# Mutating a minibinder against GSK3B-interacting protein

The target was GSK3B-interacting protein.

Target sequence: METDYNPMELSNMSGFEESSELNGFEGTEVKDMRLEAEAVVNDVLFAVKNMFVSKSLRCADDVAYINVETKERNRYCLELTEAGLRVVGHAFDQVEEHVQMPYHETVYSLLDTLSPAYREAFGNALLQRLEALKRDGQS

Starting minibinder: SRYEEFKEELREKARELRRRAERLGNEELVRDVDQMKERGLSALEAVGEYLEELAEIIRGMIRRIQRVIARRERRARRQ

Structure prediction before any mutation:
């Protein structure tokens, strides 16, 4: 142990297995924004009604689109680029010509602005699961 | 206890990510890290005990922020 910190403090945390083989290299492998979009969906799916990467809008190394329906039943189309994420439409697979929505660095910051239910998602979703377990699996 | 150990792990990880975001000069990412730390700690306190499912949700969100930071760091090095 060379310092007071772990010698590999820049990488290798528990559960951090984003291996170099998946790091968006331009070989014959995964595209950066395509892979990032799927990962974003998986990370927050528990807190939304529905979410998936658009199959009809452009999906490339530099851009992907994500459709989301919040628990409030509001629908958005999100654009993911190197600049971050932003709302580009208010329906699935829709890109509105004049959108002035700001970019967010993370989906978390974006959902915080769009969905009160997302802001409560840790508490509400977990409490609902705990209540179901206490009820012994209601029929 | 596992509950206390996980809370300390979360605080330490948040400190690391916060310093990295500060080195990038990215105040939005600093805010994202701080917010996720506070949200994670608040959720843990509301439950009051260690639950693996909750810990997995918190770890996943932290890993996502770490991934965004790492990408910004790689781009800063290439420029």
């Amino acid at each position: 142990m060379e310092t007071d910190y772990n010698p590999m403090e820049l990488s290798n945390m528990s559960g951090f297995e984003e291996s170099s083989e998946l790091n968006g290299f331009e070989g014959t492998e995964v595209k950066d924004m395509r892979l990032e979009a799927e990962a974003v969906v998986n990370d927050v799916l528990f807190a939304v009604k529905n979410m998936f990467v658009s199959k009809s809008l452009r999906c490339a190394d530099d851009v992907a689109y994500i459709n989301v329906e919040t628990k409030e039943r509001n629908r958005y189309c999100l654009e993911l680029t190197e600049a971050g994420l932003r709302v580009v439409g208010h329906a699935f697979d829709q890109v509105e010509e004049h959108v002035q929505m700001p970019y967010h660095e993370t989906v978390y910051s974006l959902l915080d602005t769009l969905s009160p239910a997302y802001r409560e998602a840790f508490g509400n979703a977990l409490l609902q699961r705990l209540e179901a377990l206490k009820r012994d699996g209601q029929s | 206890s596992r509950y206390e150990e996980f809370k300390e792990e979360l605080r330490e990880k948040a400190r690391e990510l916060r310093r990295r975001a500060e080195r990038l000069g990215n105040e939005e990412l600093v805010r994202d890290v701080d917010q996720m730390k506070e949200r994670g700690l608040s959720a843990l306190e509301a439950v009051g005990e260690y639950l693996e499912e909750l810990a997995e949700i918190i770890r996943g969100m932290i890993r996502r922020i770490q991934r965004v930071i790492a990408r910004r760091e790689r781009r800063a090095r290439r420029q």

All structures and outcomes here were computed, and none was measured by experiment.

## Round 1: R75E

R75E was predicted to improve binding and became the working design. Late in the binder's third helix, Arg75 had rested against the target's Glu82, whereas Glu75 put like charges close together. That does not explain the gain. The binder also shifted, however, and its Arg64 acquired a hydrogen bond to the backbone of target Ala39, which may have contributed.

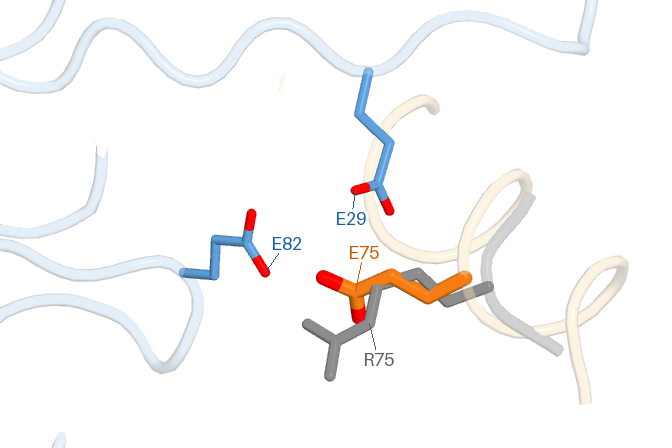
R75E beside target Glu29 and Glu82, with the old side chain gray, the new one orange and target residues blue. Here and below, any dashes link polar atoms that lie close in one sampled model; some don't hold up in repeat predictions, and the text doesn't count them.

## Round 2: R71E

R71E came out far behind in the prediction, with no reliable bound arrangement. Binder Arg71, in helix 3, had no stable contact in the working design, although it had paired with target Glu36 in the starting one. A negative charge may have been repelled by this acidic neighborhood.

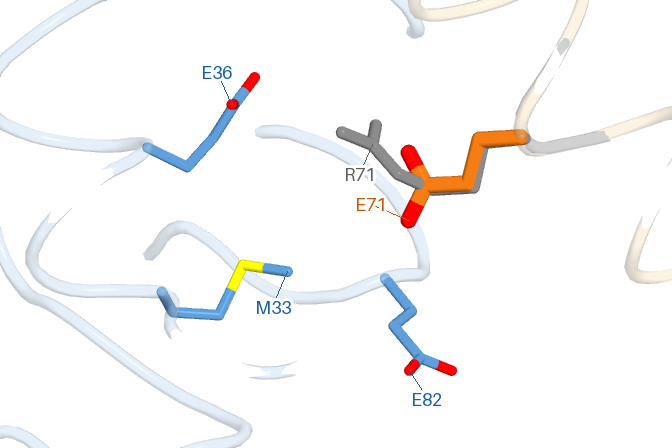
R71E laid onto the earlier design's pose, with target Met33, Glu36 and Glu82.

## Round 3: D32M

With D32M, predicted binding was much weaker. Asp32, in binder helix 2, had nestled against target Thr106 and hydrogen-bonded to it. Methionine lay against the target's Tyr108 and Ser109 instead, apparently a poor exchange for a short, well-placed polar group.

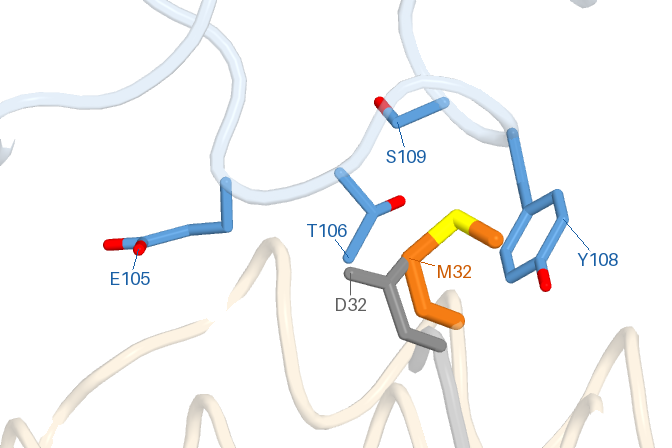
D32M with target Glu105, Thr106, Tyr108 and Ser109.

## Round 4: A46M

A46M was predicted to be very harmful. Ala46, in binder helix 2, had made no lasting contact. Methionine reached target Gly123 and Asn124, and binder Tyr50 met target Lys134. These added contacts left the loss unexplained, though the larger side chain may have crowded the site.

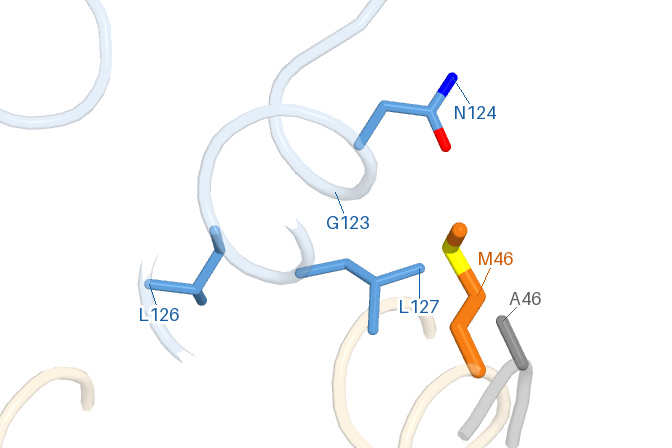
A46M with target Gly123, Asn124, Leu126 and Leu127.

## Round 5: R72Y

The modelled interaction got much weaker with R72Y. From binder helix 3, Arg72 had hydrogen-bonded to the backbone of target Glu82 and Ala83 and formed a salt bridge with target Glu105. Tyrosine touched and hydrogen-bonded to Glu105, but offered no positive charge and lost the backbone bonds. The binder moved, separating its Met61 from target Phe46 and its Val68 from Glu105. New contacts with target Phe16 and Leu133 evidently did not compensate.

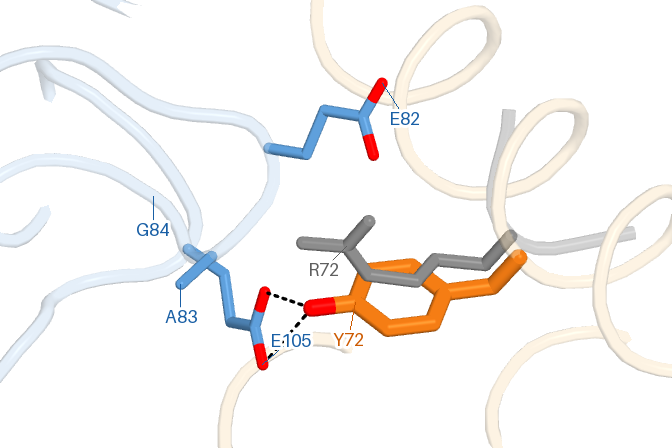
R72Y with target Glu82, Ala83, Gly84 and Glu105.

## Round 6: R59N

R59N was predicted to impair binding. Arg59, in binder helix 3, had lain against target Gly15 and Phe16. The shorter, neutral asparagine held no consistent contact, and the binder shifted. Arginine's reach or charge may have mattered in this arrangement.

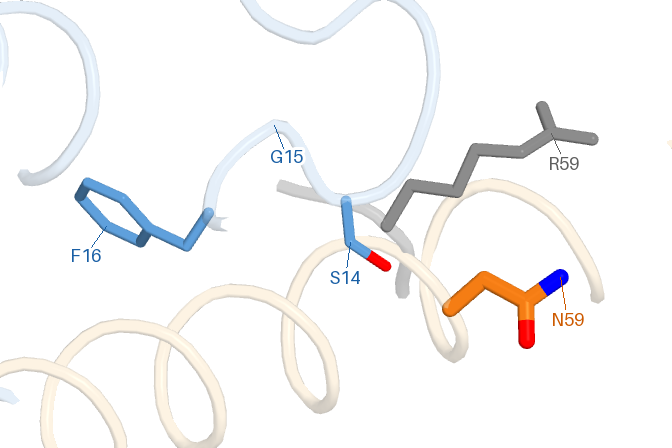
R59N with target Ser14, Gly15 and Phe16.

## Round 7: R72G

Predicted binding fell sharply with R72G. Glycine at this helix 3 position gave up the bonds to target Glu82, Ala83 and Glu105, and binder Met61 again left target Phe46. Glycine can also destabilize a helix, but the similar result with tyrosine pointed to the loss of arginine's charge and hydrogen bonds as the shared cause.

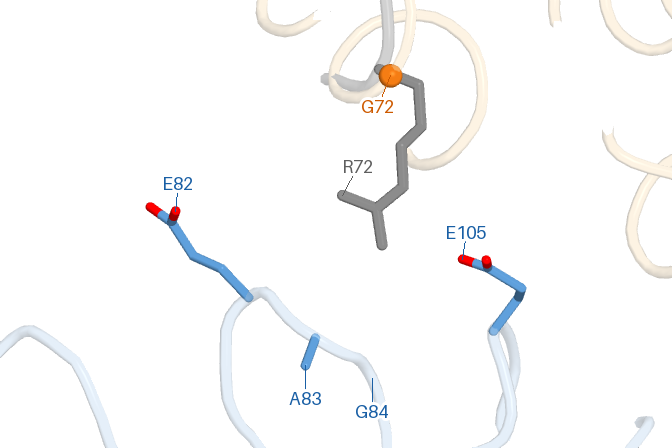
R72G with target Glu82, Ala83, Gly84 and Glu105.

## Round 8: M61K

M61K came out behind in the prediction. Met61, in binder helix 3, had sat against the target's aromatic Phe46, Tyr108 and Phe122. Lysine kept those contacts and added a salt bridge and a backbone hydrogen bond with target Asp43, while binder Arg67 lost its salt bridge to target Glu36. The cost of placing a charge in a hydrophobic patch probably outweighed the new bonds.

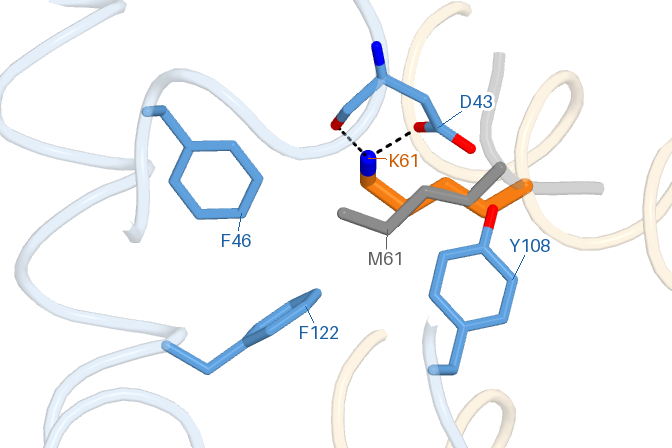
M61K with target Asp43, Phe46, Tyr108 and Phe122.

## Round 9: R59F

R59F was predicted to impair binding severely. Although an aromatic ring might seem suited to target Phe16, the new phenylalanine in helix 3 retained neither of arginine's contacts with Gly15 and Phe16, and the binder changed position. As with asparagine, the loss of a long, flexible, positive side chain was a plausible cause.

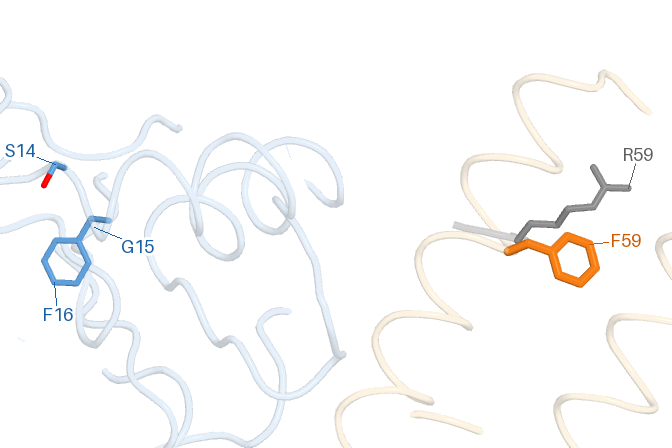
R59F with target Ser14, Gly15 and Phe16.

## Round 10: R20E

R20E made the modelled interaction far weaker. Neither side chain at this position in binder helix 1 engaged the target, so the effect was presumably indirect, perhaps through added negative charge facing an acidic protein. The binder shifted, pulling its Met36 off target Tyr108 and its Met61 off target Phe46. In return, its Glu49 paired with target Lys134 and its Arg72 leaned on target Ala83.

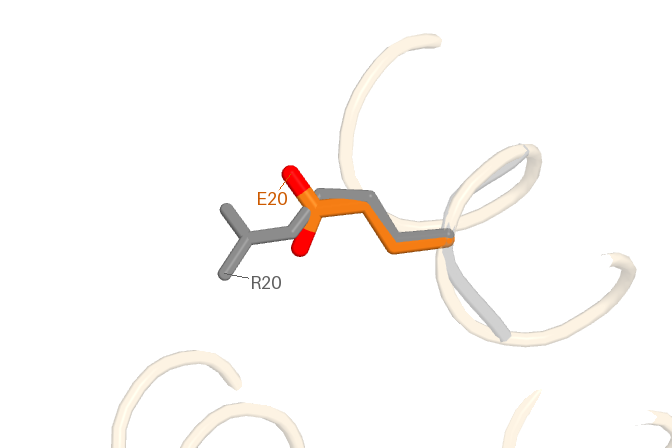
R20E with the old binder laid onto the new pose, and no target residue close enough to draw.

## Round 11: M61E

With M61E, the design fell far behind in the prediction. Of the target's aromatic residues that methionine had touched, glutamate kept only Tyr108. The binder moved, its Met36 left Tyr108, and its Glu53 met target Leu133. Both charged replacements had now fared worse than methionine, and glutamate may have suffered more because it shared the charge of nearby target Asp43.

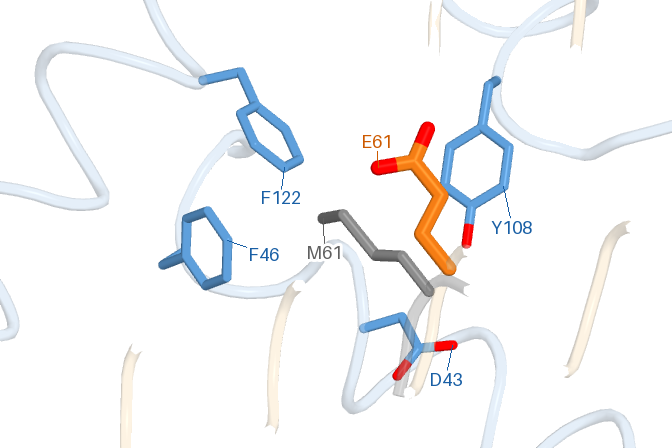
M61E with target Asp43, Phe46, Tyr108 and Phe122.

## Round 12: D32E

Predicted binding was weaker with D32E. The longer acid in helix 2 preserved the hydrogen bond to target Thr106 but rested on target Ser109 instead. Binder Met61 lost target Phe46, while binder Glu53 gained target Leu133. Together with the methionine result, this suggested that length mattered here as well as hydrogen bonding.

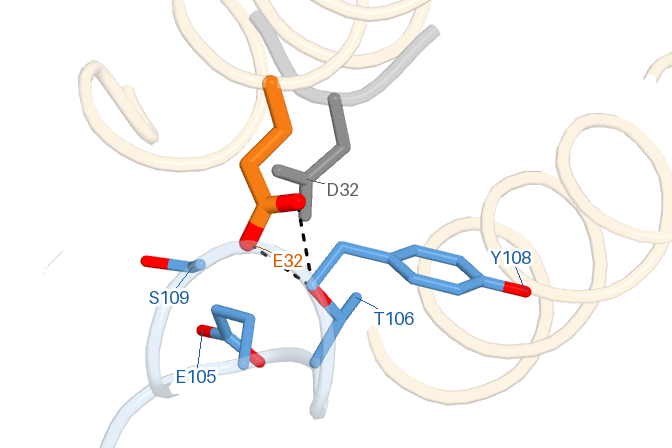
D32E with target Glu105, Thr106, Tyr108 and Ser109.

## Round 13: R67F

R67F came out ahead in the prediction and joined R75E in the working design. Arg67, in binder helix 3, had touched target Glu18 and formed a salt bridge with target Glu36. Phenylalanine lay against Glu36, perhaps covering the nonpolar part of its side chain. The contacts did not readily explain the gain, since the binder's Met36, Met61 and Arg64 also lost their links to target Tyr108, Phe46 and the Ala39 backbone, respectively.

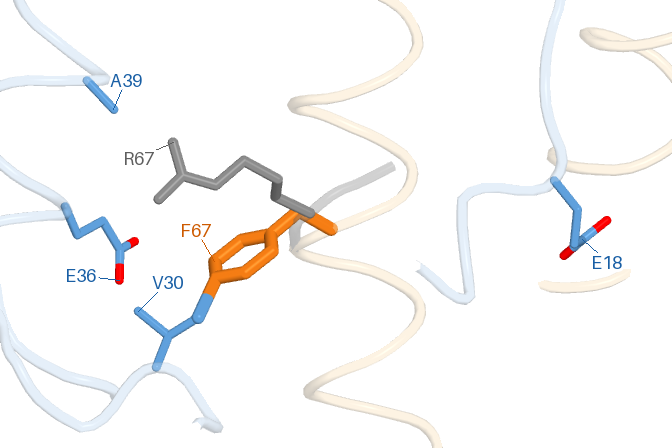
R67F with target Glu18, Val30, Glu36 and Ala39.

## Round 14: Q66R

Q66R was predicted to be strongly harmful. Gln66, in binder helix 3, had only grazed target Glu17 and Glu18, and arginine formed no lasting contact despite its complementary charge. The binder shifted, and its Phe6, Lys13 and Arg59 all left target Phe16, while its Val47 and Tyr50 met target Leu127 and Lys134. The rearrangement may have been responsible, but the cause was unclear.

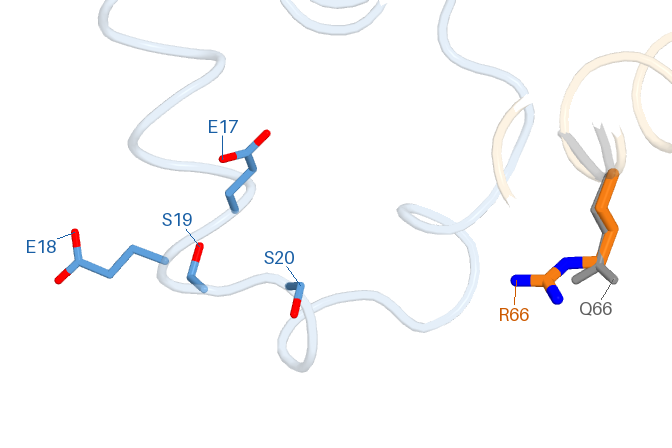
Q66R with target Glu17, Glu18, Ser19 and Ser20.

## Round 15: K13R, V33A, E49V and G60A

The modelled interaction got stronger with K13R, V33A, E49V and G60A together, and all were carried forward. In binder helix 1, Lys13 had touched target Phe16, whereas arginine made no stable contact. Position 33 in helix 2 engaged the target neither before nor after. The loop mutation E49V removed a salt bridge to target Lys134. In helix 3, Gly60 had brushed target Tyr108, and alanine brushed both Tyr108 and Asp43.

The binder shifted, and its Phe6, Arg59 and Ile62 left Phe16, so that target residue appeared dispensable after all. Alanine's preference for helices or the removal of a negative charge could have helped, but no single mutation could be credited.

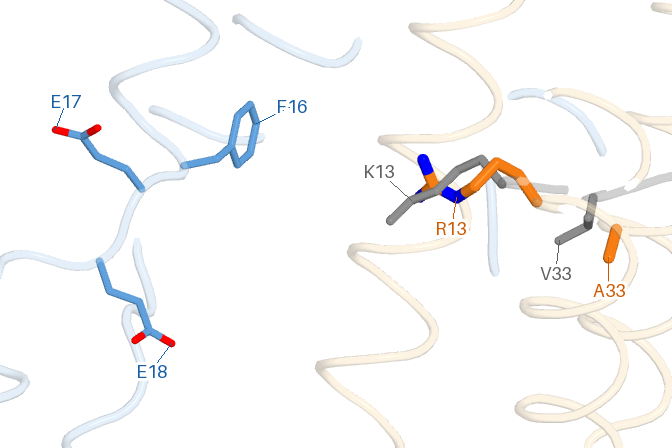
K13R and V33A with target Phe16, Glu17 and Glu18.

## Round 16: D32E

On this working design, D32E was predicted to impair binding. Glutamate in helix 2 kept aspartate's contact and hydrogen bond with target Thr106, and also touched target Ser109 and bonded to its backbone. However, the binder moved, its Ala43 losing target Phe122 as its Leu51 gained target Leu133. As before, the longer side chain may have disturbed the fit elsewhere.

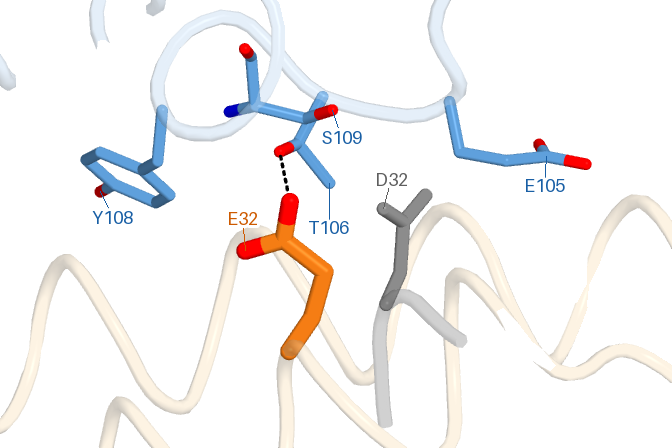
D32E with target Glu105, Thr106, Tyr108 and Ser109.

## The overall best design

The best design came from round 15 and carried K13R, V33A, E49V, G60A, R67F and R75E. Its predicted binding was far stronger than that of the starting design, and its interface was modelled with confidence.

Final sequence: SRYEEFKEELRERARELRRRAERLGNEELVRDADQMKERGLSALEAVGVYLEELAEIIRAMIRRIQFVIARREREARRQ

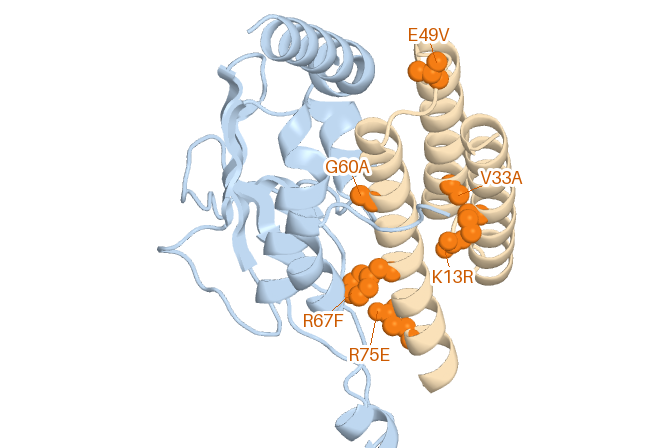
The whole final complex, with the target pale blue, the binder pale orange and side chains that differ from the start as orange spheres.

## What the target wants from a binder

The predictions favored an uncharged, hydrophobic center, with binder Met61 against target Tyr108 and Phe122. Around it, the binder's Ala43, Leu54, Ile57 and Ile65 helped cover the target's Phe46, Tyr108, Phe122 and Leu126, although these positions were never varied.

Around that center, the predictions favored positive side chains facing the target's acids. Binder Arg72 tied target Glu105 to the backbone of Glu82 and Ala83, and both replacements were very costly. The binder's Arg39, Arg64, Arg71 and Arg78 paired with target Asp112, Asp43, Glu36 and Glu29, respectively, while binder Glu53 met target Arg129. At binder position 32, the short aspartate bonded to target Thr106 was preferred. Arginine was not best everywhere, since phenylalanine at 67 and glutamate at 75 both came out ahead of it.

The predictions argued against a charge at binder position 61, longer side chains at 32, methionine at 46, arginine at 66, glutamate at 20 or 71, and asparagine or phenylalanine at 59. Added contacts often accompanied weaker predicted binding, so a new bond was best judged alongside what happened to the rest of the interface.